# Fitting a helical minibinder to a DUF3783 protein

The site on this bacterial DUF3783 domain-containing protein poses a mixed chemical problem. Nonpolar side chains, on helices and loops, lie among arginines, lysines and glutamates, so a partner has to cover greasy surface while accommodating the charges around it. Our starting point is a helical minibinder of 90 residues. Everything said here about structure and binding comes from computed predictions, not measurements.

Target sequence: MSGQGFSKIGQSDKKRLYGPRALLVCGYAASEQDRLLDMLERFRLEDISVVFATGAEADTLVRQVLERPSGHGRGEDSPLPRAVVLSGITEKELSTIMAAWRHLGLPRQNWATLTPSSESWPLMDLLAELDAERIALNRPR

Starting binder: GKFKSRDDVLDFAMDVLNIALSEASPEDSSEALDIMEAFLKKARALEAKGEETEESIEEARKEAEEAVRKLAKFMREESAEEVLKEFEAQ

Backbone model:
């Protein structure tokens, strides 16, 4: 559903989602990281902090991982489940990122937005919950 | 016209892109993204020239017009009419 507010096109700033302006990226190989960063630059979104979680962050709280500097973990293949946690961006930016991402040809991944509850979870617990939700939603009836 | 800055032109174009992406087929989404990327490259070139003037805003508007009209072709008729009407009102 693309139904945002009912403001005129281009007229209102959208509220930012919860959290710092950042993406927490899990499970990407180094080459995939570069492709994601290039995509963000092409769409003028390079000011968004990007944190690439490594295996060392599995037991780190999500909010603490997001406090790492932009570019953290770049160049290391991540063994974590594949996911992108979206933090502190507008809904229009979220829509653009998800749409442009579909055309990168990357393996399937989970998407989440940061919440006051989830930021206090160990990262691996959030990633496992996202995998469990995806499996349940994909079950045939 | 109605645009007060190059950033306002960019904001309009990004809104149009989001509508097009939400209504386009998967096959058409790739083309819509290419159109927007081409416009964004031109917008960066205008910013690199420096000072924002009425002339540079109008130049940005002219570059955006091509992108907006192309993107409207990936929308439902009602959405395309609304987008083009809003753009032409400037």
């Amino acid at each position: 559903m693309s139904g945002q507010g009912f403001s005129k096109i281009g007229q209102s700033d959208k509220k930012r989602l919860y959290g710092p302006r950042a993406l927490l990226v899990c499970g990407y190989a180094a080459s995939e990281q570069d492709r994601l960063l290039d995509m963000l630059e092409r769409f003028r979104l390079e000011d968004i902090s990007v944190v690439f979680a490594t295996g060392a962050e599995a037991d780190t709280l999500v909010r603490q991982v997001l406090e790492r500097p932009s570019g953290h973990g770049r160049g290391e293949d991540s063994p974590l489940p594949r996911a992108v946690v979206l933090s502190g961006i507008t809904e229009k930016e979220l829509s653009t990122i998800m749409a442009a991402w579909r055309h990168l040809g990357l393996p399937r991944q989970n998407w989440a937005t940061l919440t006051p509850s989830s930021e206090s979870w160990p990262l691996m617990d959030l990633l496992a919950e996202l995998d469990a939700e995806r499996i349940a939603l994909n079950r045939p009836r | 016209g109605k645009f007060k800055s190059r950033d306002d032109v960019l904001d309009f174009a990004m809104d149009v892109l989001n509508i097009a992406l939400s209504e386009a087929s998967p096959e058409d989404s790739s083309e819509a993204l290419d159109i927007m990327e081409a416009f964004l490259k031109k917008a960066r070139a205008l910013e690199a020239k420096g000072e924002e003037t009425e002339e540079s805003i109008e130049e940005a508007r002219k570059e955006a017009e091509e992108a907006v009209r192309k993107l409207a072709k990936f929308m439902r008729e009602e959405s395309a009419e609304e987008v083009l009407k809003e753009f032409e009102a400037q």

Each candidate is made from, and compared with, the best design so far, which we call the reference. Mutations are always in the binder.

## Alanine in place of Asp15

With alanine in place of Asp15, the candidate is predicted to bind less strongly than the reference. The aspartate, on helix 1, forms a salt bridge with target Lys92 and a hydrogen bond to the backbone of target Gly10. Alanine rests against target Ile9 but can make neither interaction, which probably explains the decline. Binder Asn18 also loses its hydrogen bond to target Thr96. We keep the aspartate.

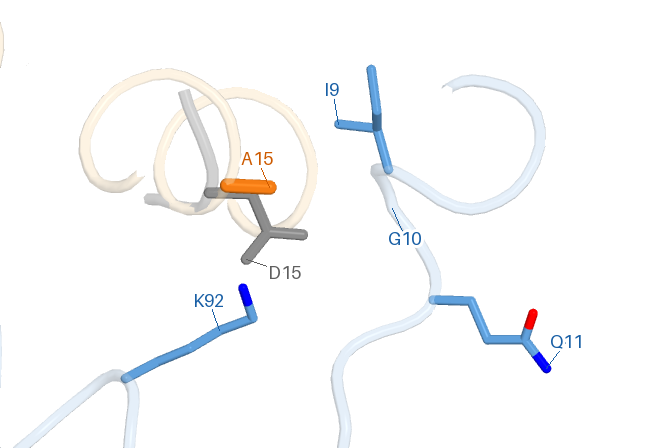
Alanine (orange) in place of Asp15 (gray), with target Ile9, Gly10, Gln11 and Lys92 in blue. In every panel, a dashed line is a polar contact in that particular model; the description keeps to bonds found in a majority of the models.

## Alanine in place of Ser30

Alanine in place of Ser30 improves predicted binding. The serine, on helix 2, only grazes target His103, whereas alanine packs against it, and binder Asp15 gains a hydrogen bond to target Ser12. A methyl group plausibly suits the histidine better than a hydroxyl does, and alanine also favors a helix. This becomes the reference.

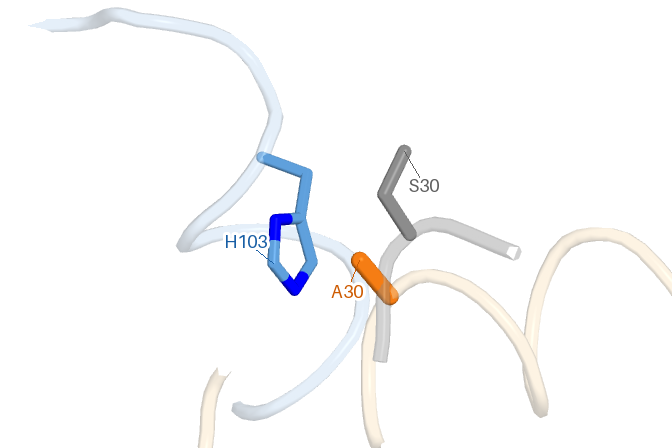
Alanine in place of Ser30, with target His103.

## Glutamate in place of Ser29

Introduce glutamate in place of Ser29 and you get an improvement in modelled binding. This helix 2 serine hardly reaches target His103. Glutamate lies against target Ala99 and His103, hydrogen-bonds to that histidine and forms a salt bridge with target Arg102, so it seems to bring both useful reach and a complementary charge. The recent bond from binder Asp15 to target Ser12 disappears, but the candidate is carried forward.

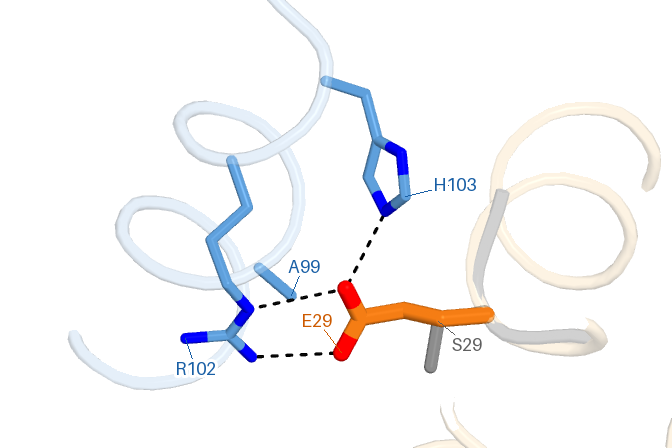
Glutamate in place of Ser29, with target Ala99, Arg102 and His103.

## Phenylalanine in place of Leu10, glutamine in place of Leu33

With phenylalanine in place of Leu10 and glutamine in place of Leu33, the candidate is predicted to bind far less strongly than the reference, and it cannot be placed reliably on the target. In the reference, Leu10 on helix 1 merely brushes target Arg44, while Leu33 on helix 2 covers target Phe43, Ala99 and Ala100. A polar amide on that nonpolar patch is a plausible cause, but the mutations are not tested separately. Both are dropped.

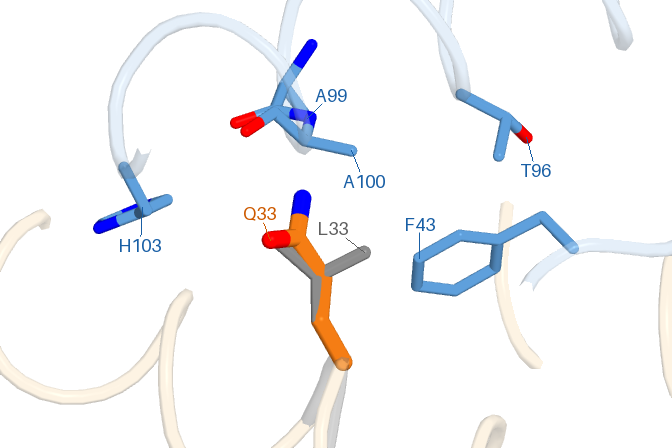
Glutamine in place of Leu33, laid onto the earlier design's pose, with target Phe43, Ala99 and Ala100.

## Proline in place of Glu77

Proline in place of Glu77 has essentially no effect on predicted binding. Neither residue makes lasting contact with the target from this spot on helix 4. Proline can disrupt a helix, but no cost is apparent here. The reference stands.

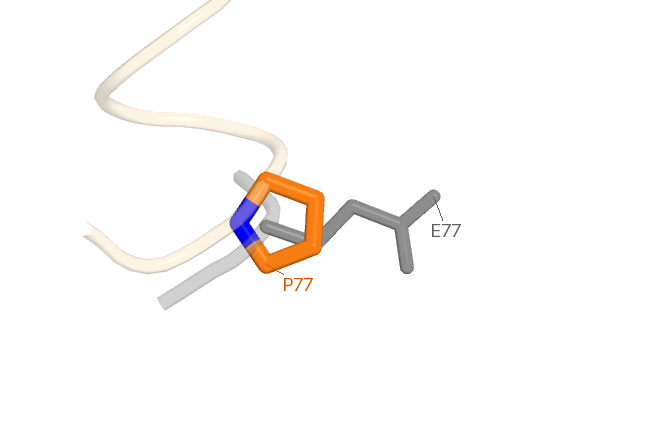
Proline in place of Glu77, with no target residue near enough to draw.

## Phenylalanine in place of Met14, glutamate in place of Ala45

Put phenylalanine in place of Met14 and glutamate in place of Ala45, and computed binding improves. On helix 1, methionine's packing against target Thr96 gives way to glancing contact with target Phe43 and Arg44. Position 45, on helix 2, has no persistent target contact before or after. The contacts do not explain the gain, and neither mutation can be credited alone. Both enter the reference.

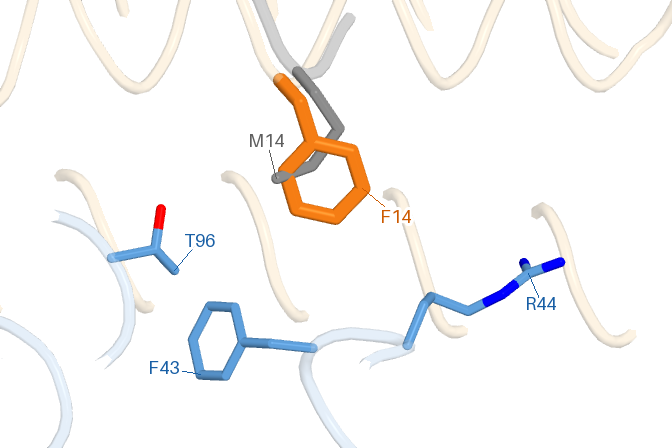
Phenylalanine in place of Met14, with target Phe43, Arg44 and Thr96.

## Lysine in place of Asp15

The candidate with lysine in place of Asp15 is expected to bind far less strongly than the reference. The bonds to target Gly10 and Lys92 are gone, and the binder adopts a different pose, with the new lysine against target Glu133. A positive charge facing target Lys92 presumably makes the original arrangement unfavorable. Aspartate stays.

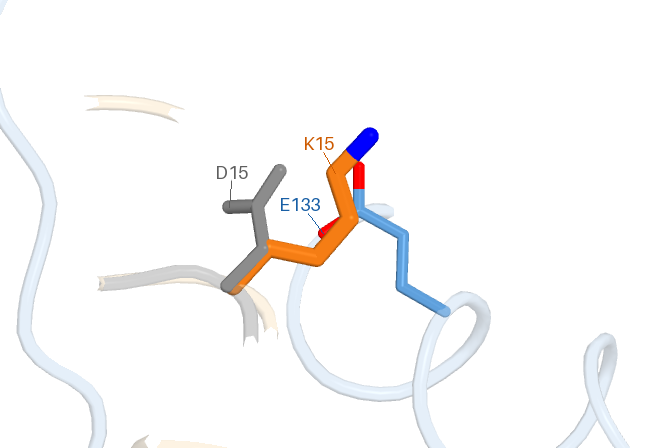
Lysine in place of Asp15, with target Glu133 and the old binder laid onto the new pose.

## Arginine in place of Leu10

Arginine in place of Leu10 leaves predicted binding about the same. It packs against target Arg44, which leucine only skims, but this brings like charges together, and the effects may cancel. Elsewhere, binder Ile19 picks up target Phe6 while binder Val83 loses target Ile9. The mutation is not kept.

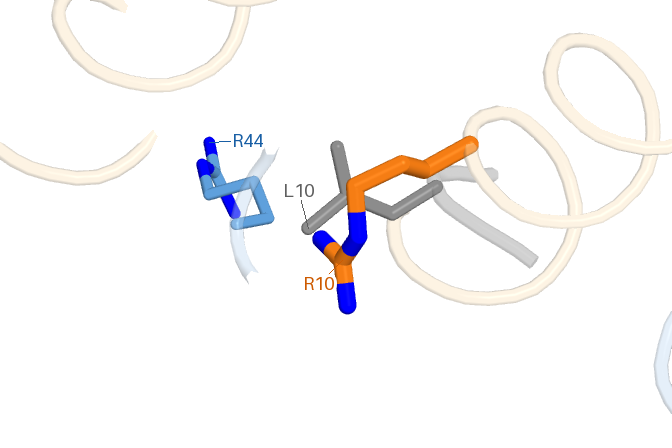
Arginine in place of Leu10, with target Arg44.

## Tyrosine in place of Ala43

Introduce tyrosine in place of Ala43 and you get no real shift in modelled binding. The larger side chain reaches from helix 2 to lie against target Arg44, which alanine scarcely meets. Binder Val83 loses its contact with target Ile9, possibly offsetting any benefit. We retain alanine.

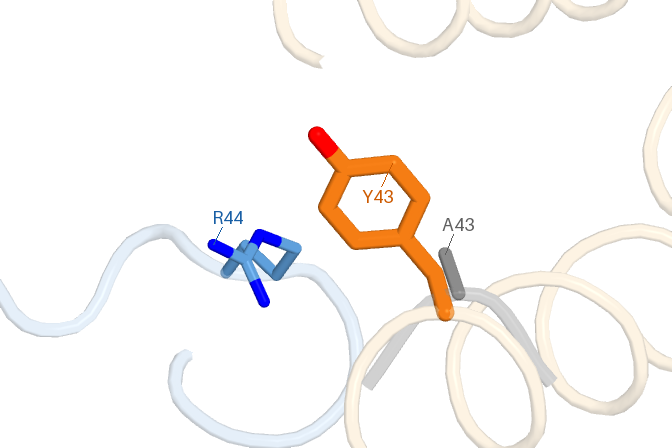
Tyrosine in place of Ala43, with target Arg44.

## Phenylalanine in place of Leu17

With phenylalanine in place of Leu17, the candidate is predicted to bind about as strongly as the reference. A marginal contact between this helix 1 position and target Thr96 becomes proper packing, and binder Leu33 gains contact with target His103. The extra contact apparently adds little, and the reference is unchanged.

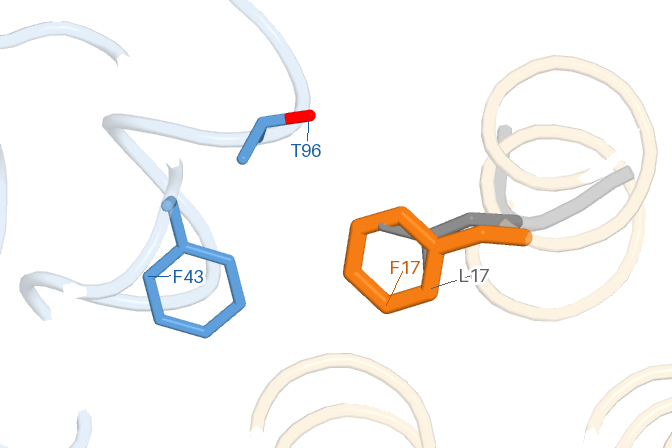
Phenylalanine in place of Leu17, with target Phe43 and Thr96.

## Threonine in place of Glu29, leucine in place of Glu47

Threonine in place of Glu29, together with leucine in place of Glu47, greatly weakens predicted binding. Threonine loses the salt bridge to target Arg102 and the hydrogen bond to target His103. Further along helix 2, leucine gives up the salt bridge to target Arg44. Binder Ala30 and Glu86 also stop packing against target His103 and Ile9, respectively, although binder Phe14 settles onto target Phe43. Lost charge pairing is the likely cause, but we cannot apportion it between the mutations. Neither is kept.

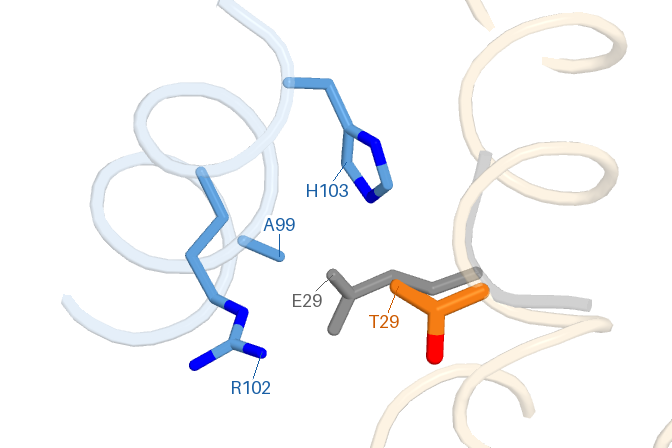
Threonine in place of Glu29, with target Ala99, Arg102 and His103.

## Aspartate in place of Phe12, glutamate in place of Leu40

Put aspartate in place of Phe12 and glutamate in place of Leu40, and computed binding declines steeply, with no trustworthy pose. In the reference, Phe12 on helix 1 covers target Ile9 and Gly10, and Leu40 on helix 2 lies against target Phe43 and Arg44. Carboxylates are costly to strip of water, so either or both may be intolerable at these packing positions. The pair is discarded.

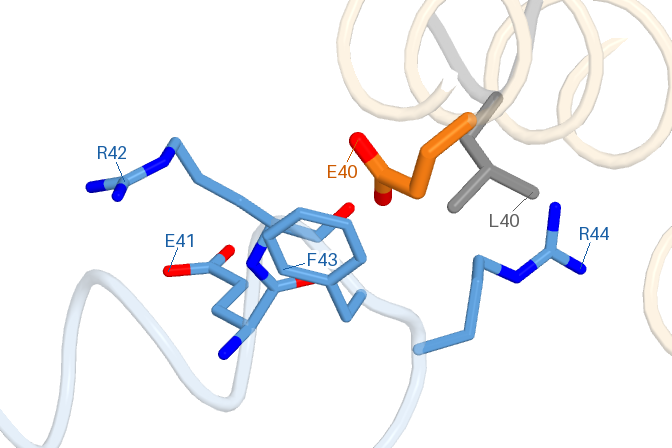
Glutamate in place of Leu40, laid onto the earlier design's pose, with target Glu41, Arg42, Phe43 and Arg44.

## Leucine in place of Asp15, threonine in place of Glu82

The candidate with leucine in place of Asp15 and threonine in place of Glu82 is expected to bind far less strongly than the reference. Its position on the target is too uncertain to read contacts from. Leucine cannot reproduce aspartate's bonds to target Gly10 and Lys92, which fits the alanine and lysine results. However, Glu82 on helix 4 rests on target Phe6 in the reference, and its replacement may contribute. We keep neither mutation.

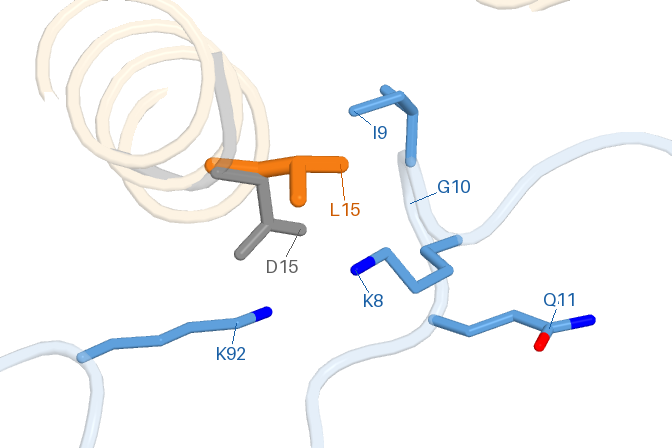
Leucine in place of Asp15, laid onto the earlier design's pose, with target Ile9, Gly10 and Lys92.

## Phenylalanine in place of Glu29

Phenylalanine in place of Glu29 sharply weakens predicted binding. The ring still meets target Ala99, but the interactions with target Arg102 and His103 vanish, and new packing of binder Asp15 against target Lys92 does not compensate. Nonpolar bulk appears to be no substitute for the carboxylate, so glutamate stays.

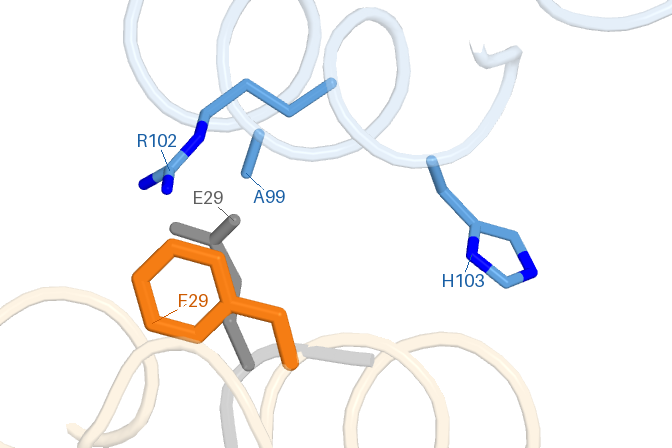
Phenylalanine in place of Glu29, with target Ala99, Arg102 and His103.

## Glutamine in place of binder Arg44

Introduce glutamine in place of binder Arg44 and modelled binding hardly moves. This helix 2 arginine hydrogen-bonds to the backbone of target Glu41 and pairs with target Glu46, but also presses against the target's own Arg44. Glutamine gives up those bonds and only brushes that arginine, which gains a hydrogen bond to the backbone of binder Leu40. This bond and the relief of repulsion may balance the losses. The reference stands.

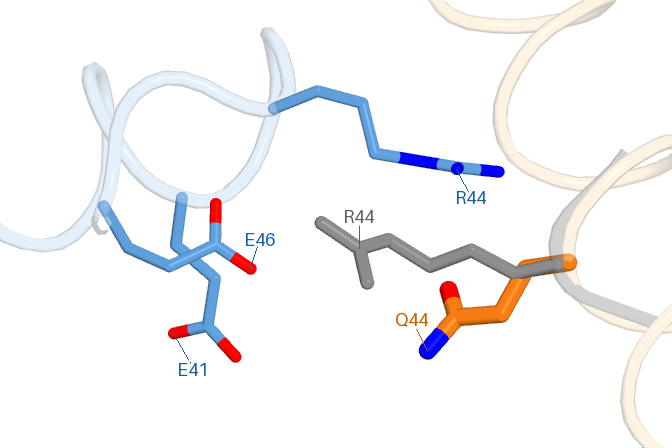
Glutamine in place of binder Arg44, with target Glu41, Arg44 and Glu46.

## Glutamine in place of Glu82

Glutamine in place of Glu82 has no appreciable effect on predicted binding. Packing against target Phe6 gives way to faint contact with target Gly5 and Ile9, suggesting that neither that packing nor the charge matters much. The mutation is not carried forward.

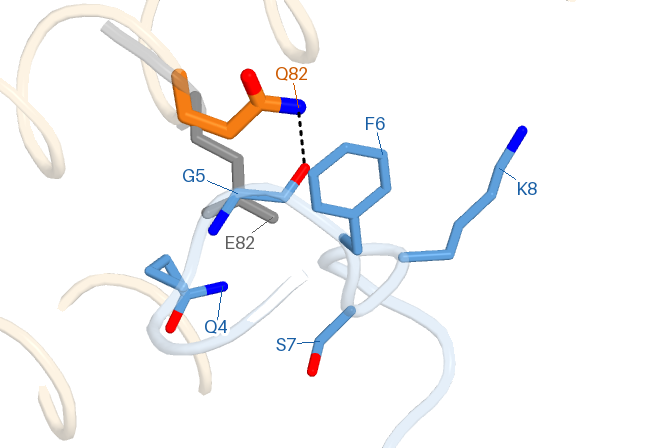
Glutamine in place of Glu82, with target Gln4 through Lys8.

## Aspartate in place of Glu29

Put aspartate in place of Glu29 and you get a decline in computed binding. The shorter acid keeps the salt bridge with target Arg102 and still lies against target His103, but loses the hydrogen bond to that histidine and the packing against target Ala99. Binder Asp15 also loses its bond to target Gly10. The drop is smaller than with phenylalanine, suggesting that charge does part of the job and reach adds to it. Glutamate remains.

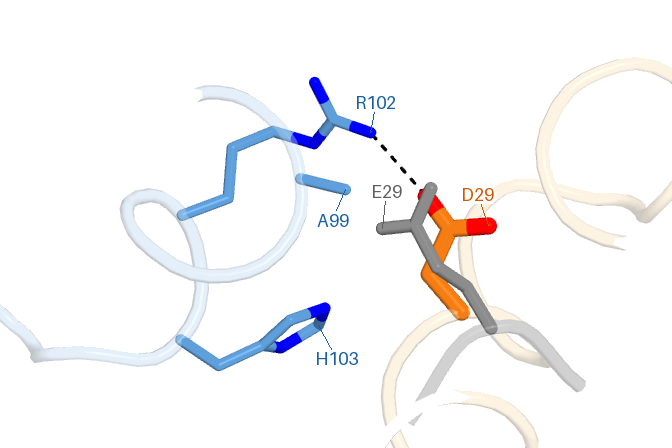
Aspartate in place of Glu29, with target Ala99, Arg102 and His103.

## The resulting design and what the target favors

The best design carries phenylalanine in place of Met14, glutamate in place of Ser29, alanine in place of Ser30 and glutamate in place of Ala45. It is predicted to bind far better than the starting binder.

Final binder: GKFKSRDDVLDFAFDVLNIALSEASPEDEAEALDIMEAFLKKARELEAKGEETEESIEEARKEAEEAVRKLAKFMREESAEEVLKEFEAQ

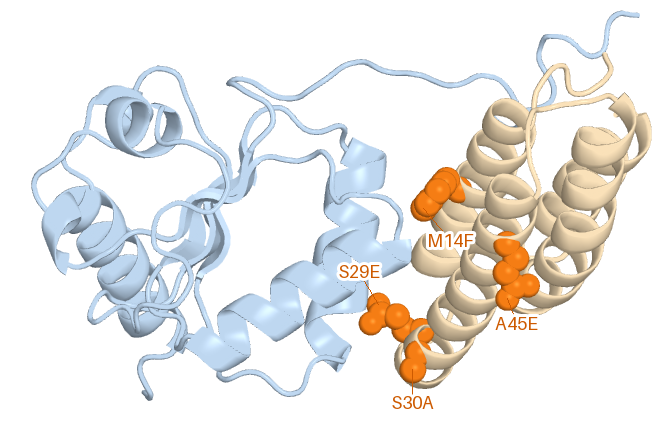
The final complex, with the target pale blue, the binder pale orange and the side chains that differ from the start as orange spheres.

The predictions favor well-placed acids around a nonpolar center. The clearest cases are binder Asp15, which joins target Lys92 and the Gly10 backbone, and binder Glu29, which is long enough to engage target Ala99, Arg102 and His103 together. Next door, at binder position 30, alanine is preferred to serine.

They also favor keeping binder Phe12 over target Ile9, binder Leu33 and Leu40 around target Phe43, and binder Glu47 opposite target Arg44. That evidence comes from paired mutations, as does the benefit of binder Phe14 and Glu45, so individual contributions remain uncertain.

Larger side chains at binder positions 10, 17 and 43 bring no predicted gain despite added contact, and positions 44 and 82 tolerate glutamine. What the predictions argue against is removing or reversing the key negative charges, shortening Glu29, and putting polar or charged groups where the binder covers the target's nonpolar surface.